# A nanobody on the C2 domain of phospholipase C-like protein 1

Our starting design was a nanobody lying across the strands and an acidic loop of its target, the C2 domain of rat inactive phospholipase C-like protein 1. Every structure and outcome here was computed, and nothing was measured at the bench.

Target: RDEVSYFSANTKGIVPGVSPLLLHIKIISGQNFPKPKGACAKGDVIDPYVCVEIHGIPADCSEQRTKTVQQNSDNPIFDETFEFQVNLPELTMVRFVILDDDYIGDEFIGQYTIPFECLQPGYRHVPLRS

Starting nanobody: EVQLVESGGGLVQAGGSLGLSCSASGLTISDYLMGWYRQAPGKQREFVARIWRFGSTDYADTVKGRFTISRDNAKNTVYLQMNSLKPEDTAVYYCSSLDYDFEKYWGQGTLVTVSS

Predicted starting complex, target first:
């Protein structure tokens, strides 16, 4: 199953009408990532990376990706922290996309999407959806 | 029907520059992971550059600093500007799109030949 990264929400903009939230996300690791369709049963190990997308108003839309972890579907360790600005949290969705960085083109492994306001701080596990 | 059509390929001398275009129809490029791949004769297809939904970019180490991927969402077109070309860059260049719902599309390719 896909792993939930460490989350913290920095509420610098608690003063009404002044400033956005800052979202800190650490992508820690994956677990038991499935193979994309067409993968060879033997010796075909994916090279995963995680792209974190923020969807919302245009000013909030952004993405960042982890480095690719070579040849590891079982327990890839990413251990990367990202910071995102969120101006309008109530319209914001956070999407985790897992991709295989393959020589024949990127392949989709899985994704998980959650409303920003449903994110909870702390260590989380994110189930992979396809 | 989704179509990706590459253009701009041709013959260029080493050290020169060439711009490739990928016109898309049947999809909106800003909703997809768009990329350029290339395949030299007798070799495996390899990654060149990609541009994510919100404009972030990534490059193969062999082309960093020389190639630039960009897009024009109003024209629904992805570009690859290739500078400081080397004979090793000779290949058929393919445009790709990845729908995060498992649909992946490829263009027919455009040939780039770099002579010494």
């Amino acid at each position: 199953r896909d792993e939930v990264s460490y989350f913290s929400a920095n509420t610098k903009g608690i003063v009404p009408g002044v400033s956005p939230l800052l979202l800190h996300i650490k992508i820690i690791s994956g677990q038991n990532f499935p193979k994309p369709k067409g993968a060879c049963a033997k010796g075909d190990v994916i090279d995963p990376y995680v792209c974190v997308e923020i969807h919302g108003i245009p000013a909030d839309c952004s993405e960042q990706r982890t480095k690719t972890v070579q040849q590891n579907s079982d327990n890839p360790i990413f251990d990367e922290t990202f910071e995102f600005q969120v101006n309008l949290p109530e319209l914001t969705m956070v999407r985790f996309v897992i991709l295989d960085d393959d020589y024949i083109g990127d392949e989709f492994i899985g994704q998980y999407t959650i409303p920003f306001e449903c994110l909870q701080p702390g260590y989380r596990h994110v189930p992979l959806r396809s | 029907e989704v179509q990706l059509v590459e253009s701009g390929g041709g013959l260029v001398q080493a050290g020169g520059s060439l711009g490739l275009s990928c016109s898309a129809s049947g999809l909106t490029i800003s909703d997809y992971l768009m990329g350029w791949y290339r395949q030299a004769p007798g070799k495996q297809r390899e990654f060149v550059a990609r541009i994510w939904r919100f404009g972030s970019t990534d490059y193969a180490d062999t082309v960093k600093g020389r190639f630039t991927i960009s897009r024009d969402n109003a024209k629904n077109t992805v570009y690859l500007q290739m500078n400081s070309l080397k004979p090793e860059d000779t290949a058929v260049y393919y445009c790709s799109s990845l729908d995060y719902d498992f649909e992946k599309y490829w263009g027919q390719g455009t040939l780039v030949t770099v002579s010494s």

Residues are numbered sequentially along each chain, without an antibody numbering scheme. The binder's CDR2 ran beside the strand carrying target Glu63, while its CDR3 reached target Arg95 and Phe108. Binder framework residues Tyr37, Gln44 and Trp106 met the target's loop and the adjoining Asp106.

Each variant was built on, and compared with, the best design so far, which we call the template.

## 1. Positions 98 and 102

L98D and F102K, both in CDR3, were predicted to impair binding severely, and the template stayed. Binder Leu98 had rested against target Asp106, and binder Phe102 against target Phe108 and Ser130. The variant had no reliable pose. An aspartate beside the target's Asp106 may have been repelled, although both changes put charge where a nonpolar group had been.

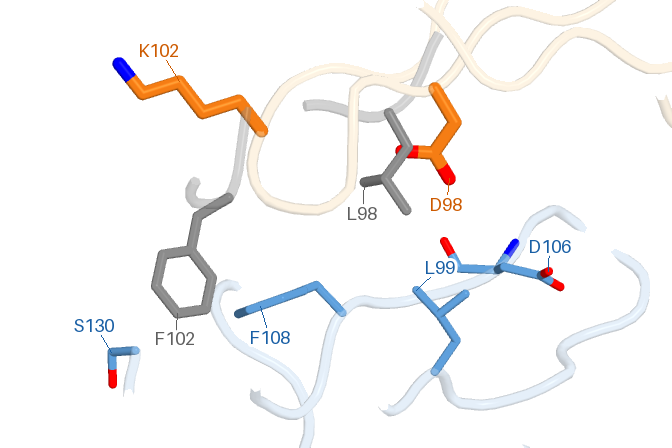
L98D and F102K near target Asp106, Phe108 and Ser130, with old side chains gray, new ones orange and target residues blue. Here and below, any dashes link polar atoms that lie close in one sampled model; some don't hold up in repeat predictions, and the text doesn't count them.

## 2. Positions 55 and 98

With G55S and L98R, predicted affinity decreased sharply, so neither was kept. Binder Gly55 had made a backbone hydrogen bond to target Glu63, and the model could no longer place the nanobody with confidence. Arginine might seem a natural partner for target Asp106, but its charge did not rescue this pair.

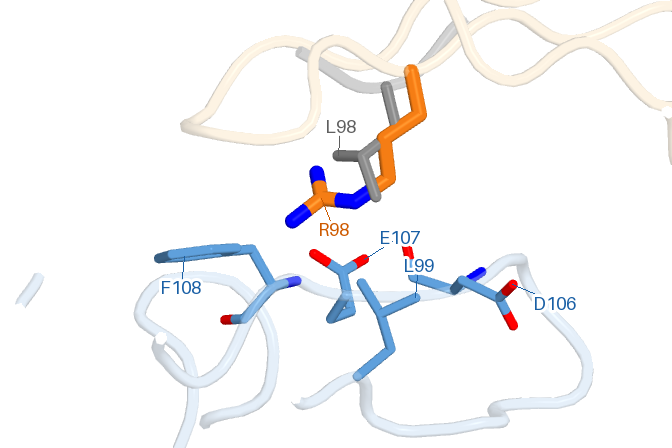
L98R with target Leu99, Asp106, Glu107 and Phe108.

## 3. Positions 58 and 100

D58P with Y100L was strongly disfavored by the calculation and was dropped. Binder Asp58 had formed a salt bridge with target Arg65, and binder Tyr100 had leaned on target Arg95. No convincing complex remained. Losing the acid, constraining the backbone with proline or removing the ring could each have contributed.

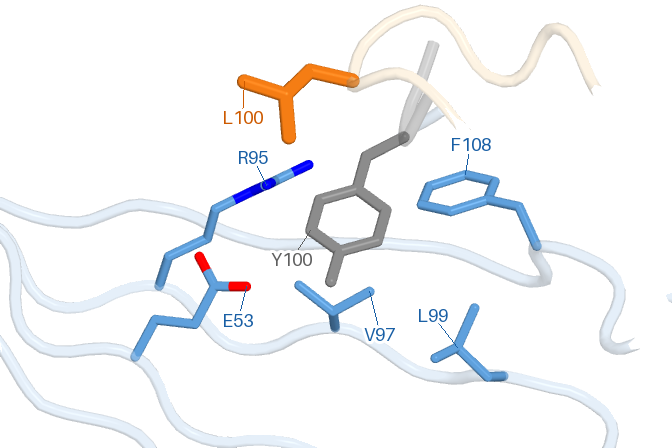
Y100L with target Glu53, Arg95, Val97 and Phe108.

## 4. Positions 33 and 50

L33I and R50Q were predicted to be highly deleterious, leaving the template unchanged. Both original side chains had touched target Asp106, and binder Arg50 had formed salt bridges with it and with target Asp101. Neutral glutamine cannot pair charges, which may explain why no dependable pose emerged.

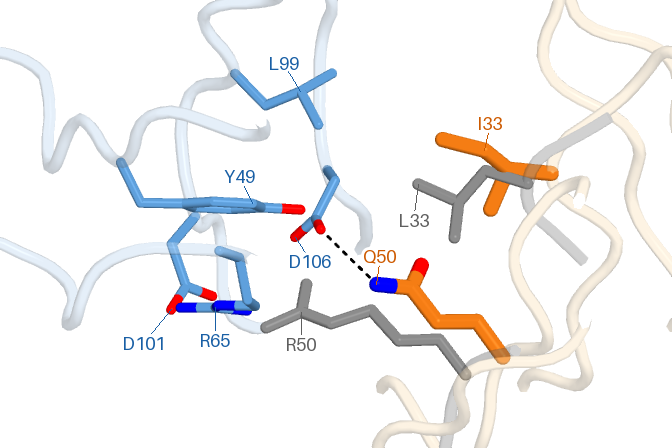
R50Q and L33I with target Arg65, Asp101 and Asp106.

## 5. Positions 33 and 54

Under L33Q and F54V, the modelled interface deteriorated badly, and we kept the template. Binder Phe54 had spread over target His55, Cys61, Ser62 and Glu63, a surface valine is probably too small to cover. Glutamine also made the position facing target Asp106 polar. The variant's placement was uncertain.

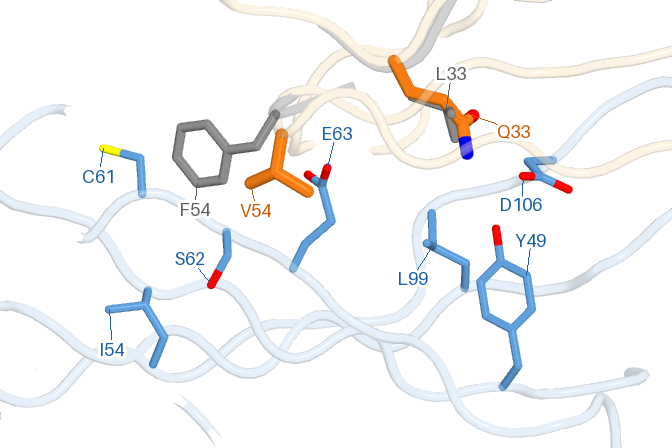
F54V and L33Q laid onto the template's pose, with target Cys61, Ser62, Glu63 and Asp106.

## 6. Positions 30 and 52

S30T and W52F were predicted to improve binding, and this variant became the template. Binder position 30 had no lasting contact before or after. Binder Phe52 kept tryptophan's contacts with target Tyr49, Glu63 and Arg65 and added Cys51, so the smaller ring may have seated better. Elsewhere, binder Arg53 left target His55, and binder Phe102 left target Ser130.

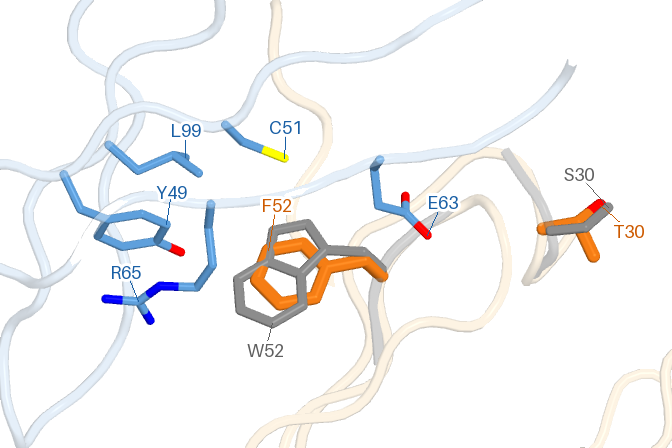
W52F and S30T with target Tyr49, Cys51, Glu63 and Arg65.

## 7. Positions 58 and 104

D58Q and K104R brought a large decrease in predicted affinity and were discarded. Binder Asp58 had paired with target Arg65, and binder Lys104 with target Glu107. The variant found no trustworthy pose. Since arginine preserves the positive charge, the missing acid was the likelier cause, though that is an inference.

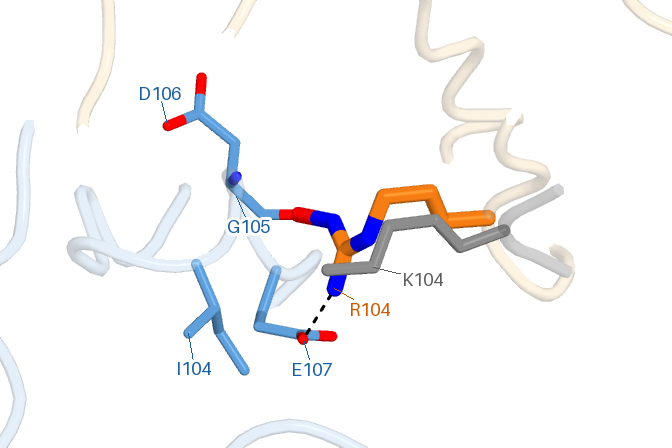
K104R with target Ile104, Gly105, Asp106 and Glu107.

## 8. Positions 100 and 104

Y100W with K104R was disfavored by the calculation, so the template stood. In it, binder Tyr100 hydrogen-bonded to target Glu53 and lay against target Val97, Leu99 and Phe108. Tryptophan, perhaps too bulky for that spot, touched Arg95 instead. Binder Arg104 traded the salt bridge with target Glu107 for contact with target Gly105 and a hydrogen bond to the Asp106 backbone. That a pose survived with K104R strengthened the suspicion of D58Q.

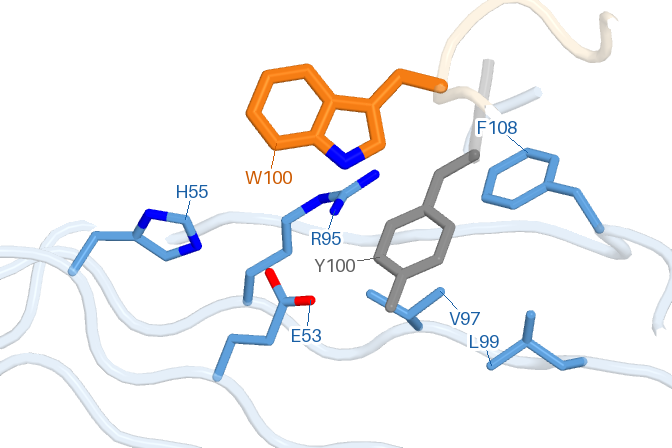
Y100W with target Glu53, Arg95, Val97, Leu99 and Phe108.

## 9. Positions 56, 101 and 102

With S56T, D101G and F102Y, the modelled interface improved, and all three were carried forward. Binder Thr56 preserved serine's hydrogen bonds with target Glu63. Binder position 101 still only grazed target Phe108, and position 102 remained without a stable partner. Binder Phe54 gained contact with target Glu53, while binder Tyr100 lost its hydrogen bond there. These shifts did not clearly explain the gain.

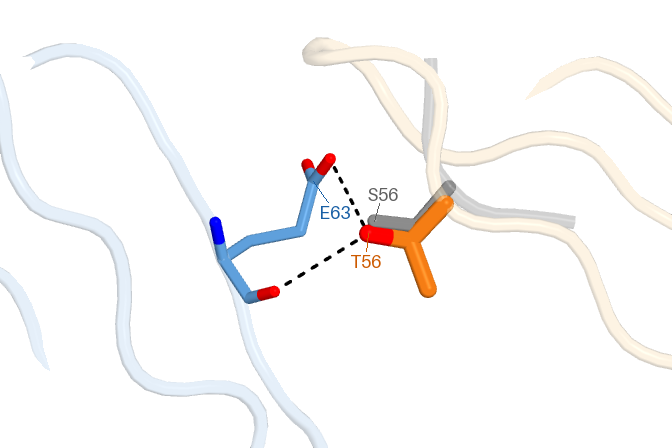
S56T beside target Glu63.

## 10. Positions 99 and 104

D99L and K104P were predicted to be beneficial, giving us a new template. Binder position 99 made no persistent contact in either form. Proline gave up the salt bridge to target Glu107 and merely brushed target Asp106, so that bridge was apparently dispensable. The benefit may have come from the shape of CDR3, since the contacts did not account for it.

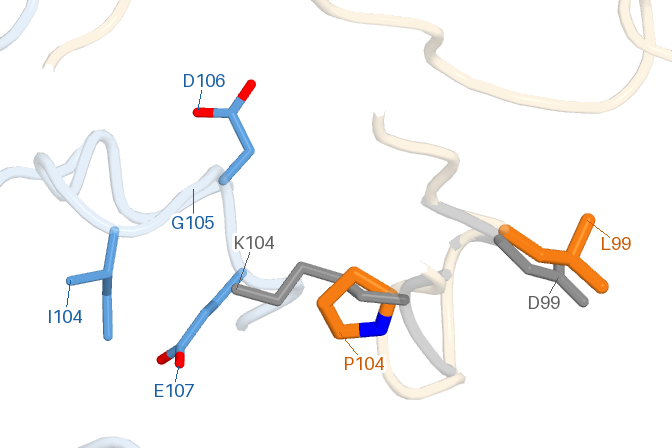
K104P and D99L with target Ile104, Gly105, Asp106 and Glu107.

## 11. Positions 50 and 54

R50D and F54T were predicted to impair binding greatly and were not retained. The first put an acid where binder Arg50 had faced target Asp101 and Asp106, presumably turning attraction into repulsion. The second removed the ring covering target Glu53, His55 and Cys61 through Glu63. The model settled on no credible arrangement.

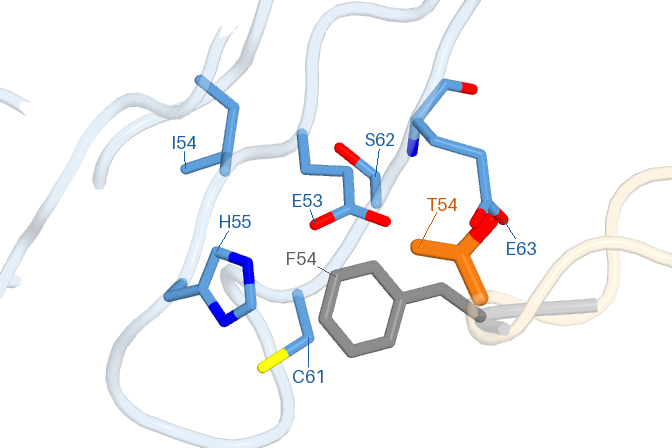
F54T laid onto the template's pose, with target Glu53, His55, Cys61 and Glu63.

## 12. Positions 99 and 103

After L99E and E103D, predicted affinity decreased, and the template was retained. Neither binder position touched the target consistently, before or after, although binder Phe54 lost contact with target Glu53. Restoring negative charge at binder position 99 may have been unhelpful against this acidic surface, but no direct contact showed it.

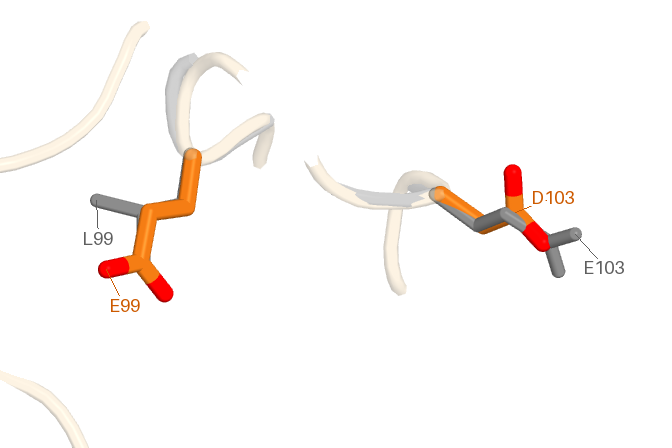
E103D and L99E, with no target residue close enough to be drawn.

## 13. Positions 50 and 53

R50K and R53K were predicted to be deleterious, and both arginines stayed. Binder Lys53 kept the salt bridge to target Glu53. Binder Lys50 held target Asp106 and gained a hydrogen bond to target Tyr49, but lost target Asp101. Arginine's broader charged group seemed better able to span those aspartates. Binder Phe54, Leu98 and Tyr100 also lost some packing.

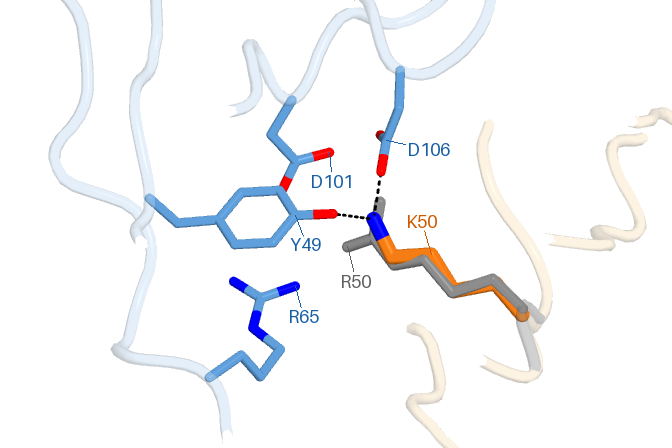
R50K with target Tyr49, Arg65, Asp101 and Asp106.

## 14. Positions 50, 52 and 98

The calculation heavily disfavored R50F, F52Y and L98V, and the template held. Phenylalanine removed the charge facing the target's aspartates. Tyrosine added a hydroxyl to the ring that had lain against target Tyr49 and Cys51, and valine shortened the side chain that had reached target Asp106 and Glu107. Without a secure pose, we could not separate their effects.

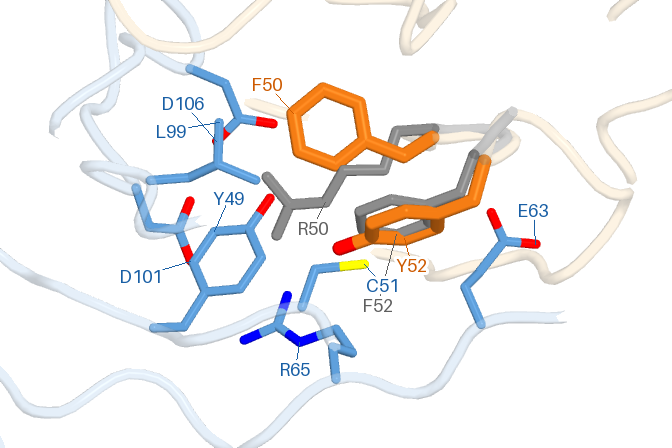
F52Y and R50F laid onto the template's pose, with target Tyr49, Cys51, Asp101 and Asp106.

## 15. Positions 30, 101 and 104

T30S, G101D and P104K, all returns to starting residues, were predicted to impair binding and were set aside. Binder Ser30 made no regular contact. Binder Asp101 formed a salt bridge with target Arg95, Lys104 regained target Glu107, and Tyr100 recovered its hydrogen bond to target Glu53. Meanwhile, binder Phe54 and Leu98 lost packing on target Glu53 and Glu107, respectively. Added polar contacts were evidently no guarantee of a better modelled interface.

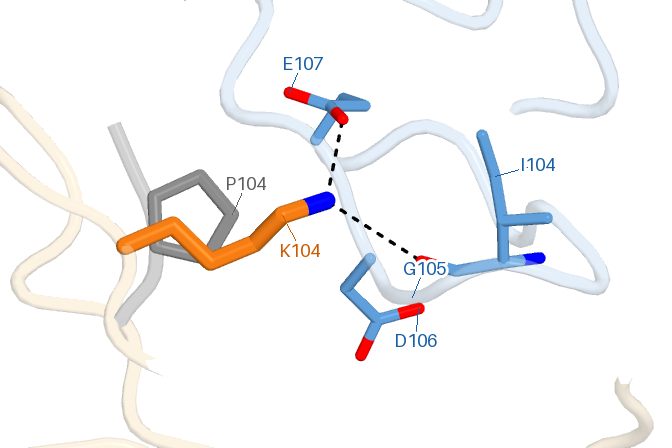
P104K with target Ile104, Gly105, Asp106 and Glu107.

## 16. Positions 50, 54 and 100

R50T, F54Y and Y100L made the modelled interface deteriorate markedly, so none was adopted. Threonine could not replace binder Arg50's salt bridges, and leucine removed the ring lying on target Arg95, Val97, Leu99 and Phe108. With the pose unresolved, we could not tell whether tyrosine alone would be tolerated at binder position 54.

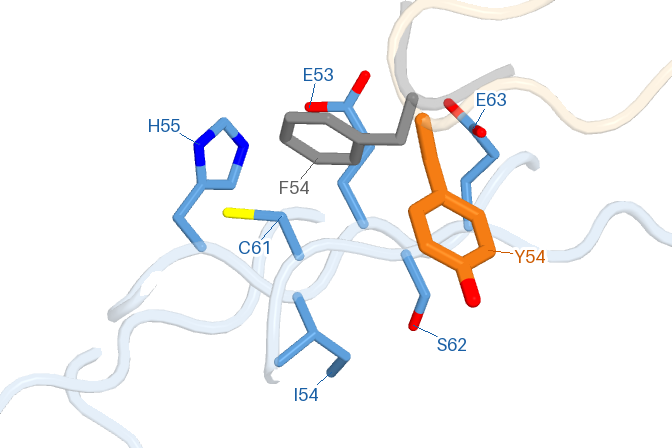
F54Y laid onto the template's pose, with target Glu53, His55, Cys61 and Glu63.

## 17. Positions 33 and 98

For L33Y and L98N, predicted affinity decreased steeply, and the template remained. Both binder leucines had pressed against target Asp106. Tyr33 instead hydrogen-bonded to target Glu53 and touched target Leu99, while Asn98 bonded to the target's Asp106 backbone. Binder Tyr100 lost target Val97 and Leu99, possibly displaced by the new ring. The new hydrogen bonds apparently could not make up for the lost packing.

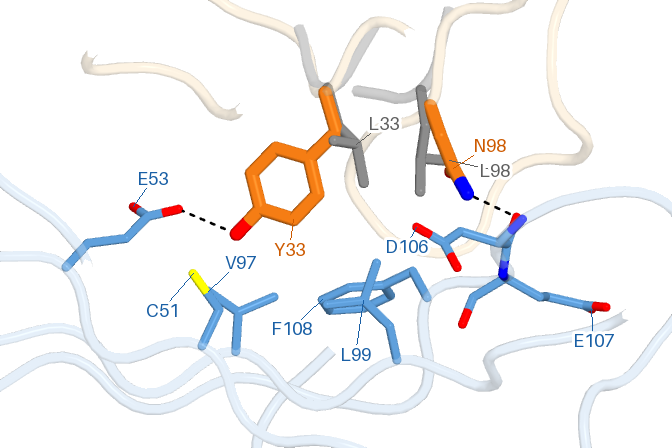
L33Y and L98N with target Glu53, Val97, Leu99 and Asp106.

## The resulting design

The best design was variant 10, carrying S30T, W52F, S56T, D99L, D101G, F102Y and K104P. Its interface was modelled with confidence, and its predicted binding was far better than that of the starting design.

Final nanobody: EVQLVESGGGLVQAGGSLGLSCSASGLTITDYLMGWYRQAPGKQREFVARIFRFGTTDYADTVKGRFTISRDNAKNTVYLQMNSLKPEDTAVYYCSSLLYGYEPYWGQGTLVTVSS

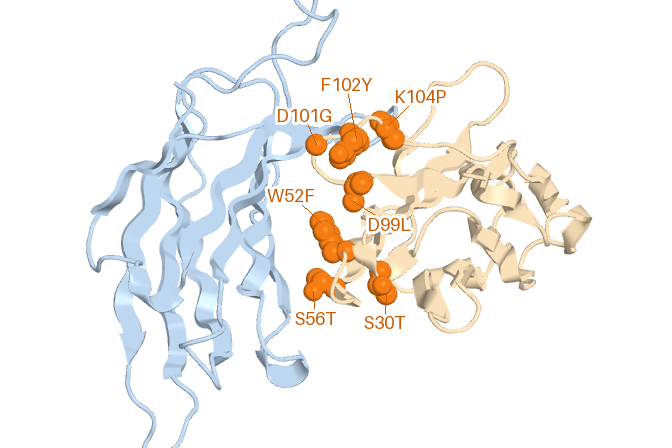
The whole final complex, with the target pale blue, the binder pale orange and side chains that differ from the start as orange spheres.

## What this target wants

Because changes always came in groups, these preferences are inferences. The predictions favored arginine at binder position 50, spanning target Asp101 and Asp106, with leucines at 33 and 98 against Asp106. They also favored an acid at binder 58 facing target Arg65, and a positive charge at 53 facing target Glu53.

Aromatic size seemed to matter. The calculation preferred phenylalanine at binder 52, against target Tyr49 and Cys51, and at 54, over target His55 and Cys61. It preferred tyrosine at binder 100, on target Val97, Leu99 and Phe108. The favored design also kept the CDR2 backbone and Thr56 hydrogen-bonded to target Glu63, and framework Tyr37 and Trp106 against the target's loop.

The more promising places to vary were the outlying CDR3 positions, where the predictions favored uncharged residues at binder 99, 101 and 104. They argued against removing the charge at binder 50 or 58, replacing the leucines at 33 and 98, putting small side chains at 54 or 100, and trading packing for extra salt bridges or hydrogen bonds.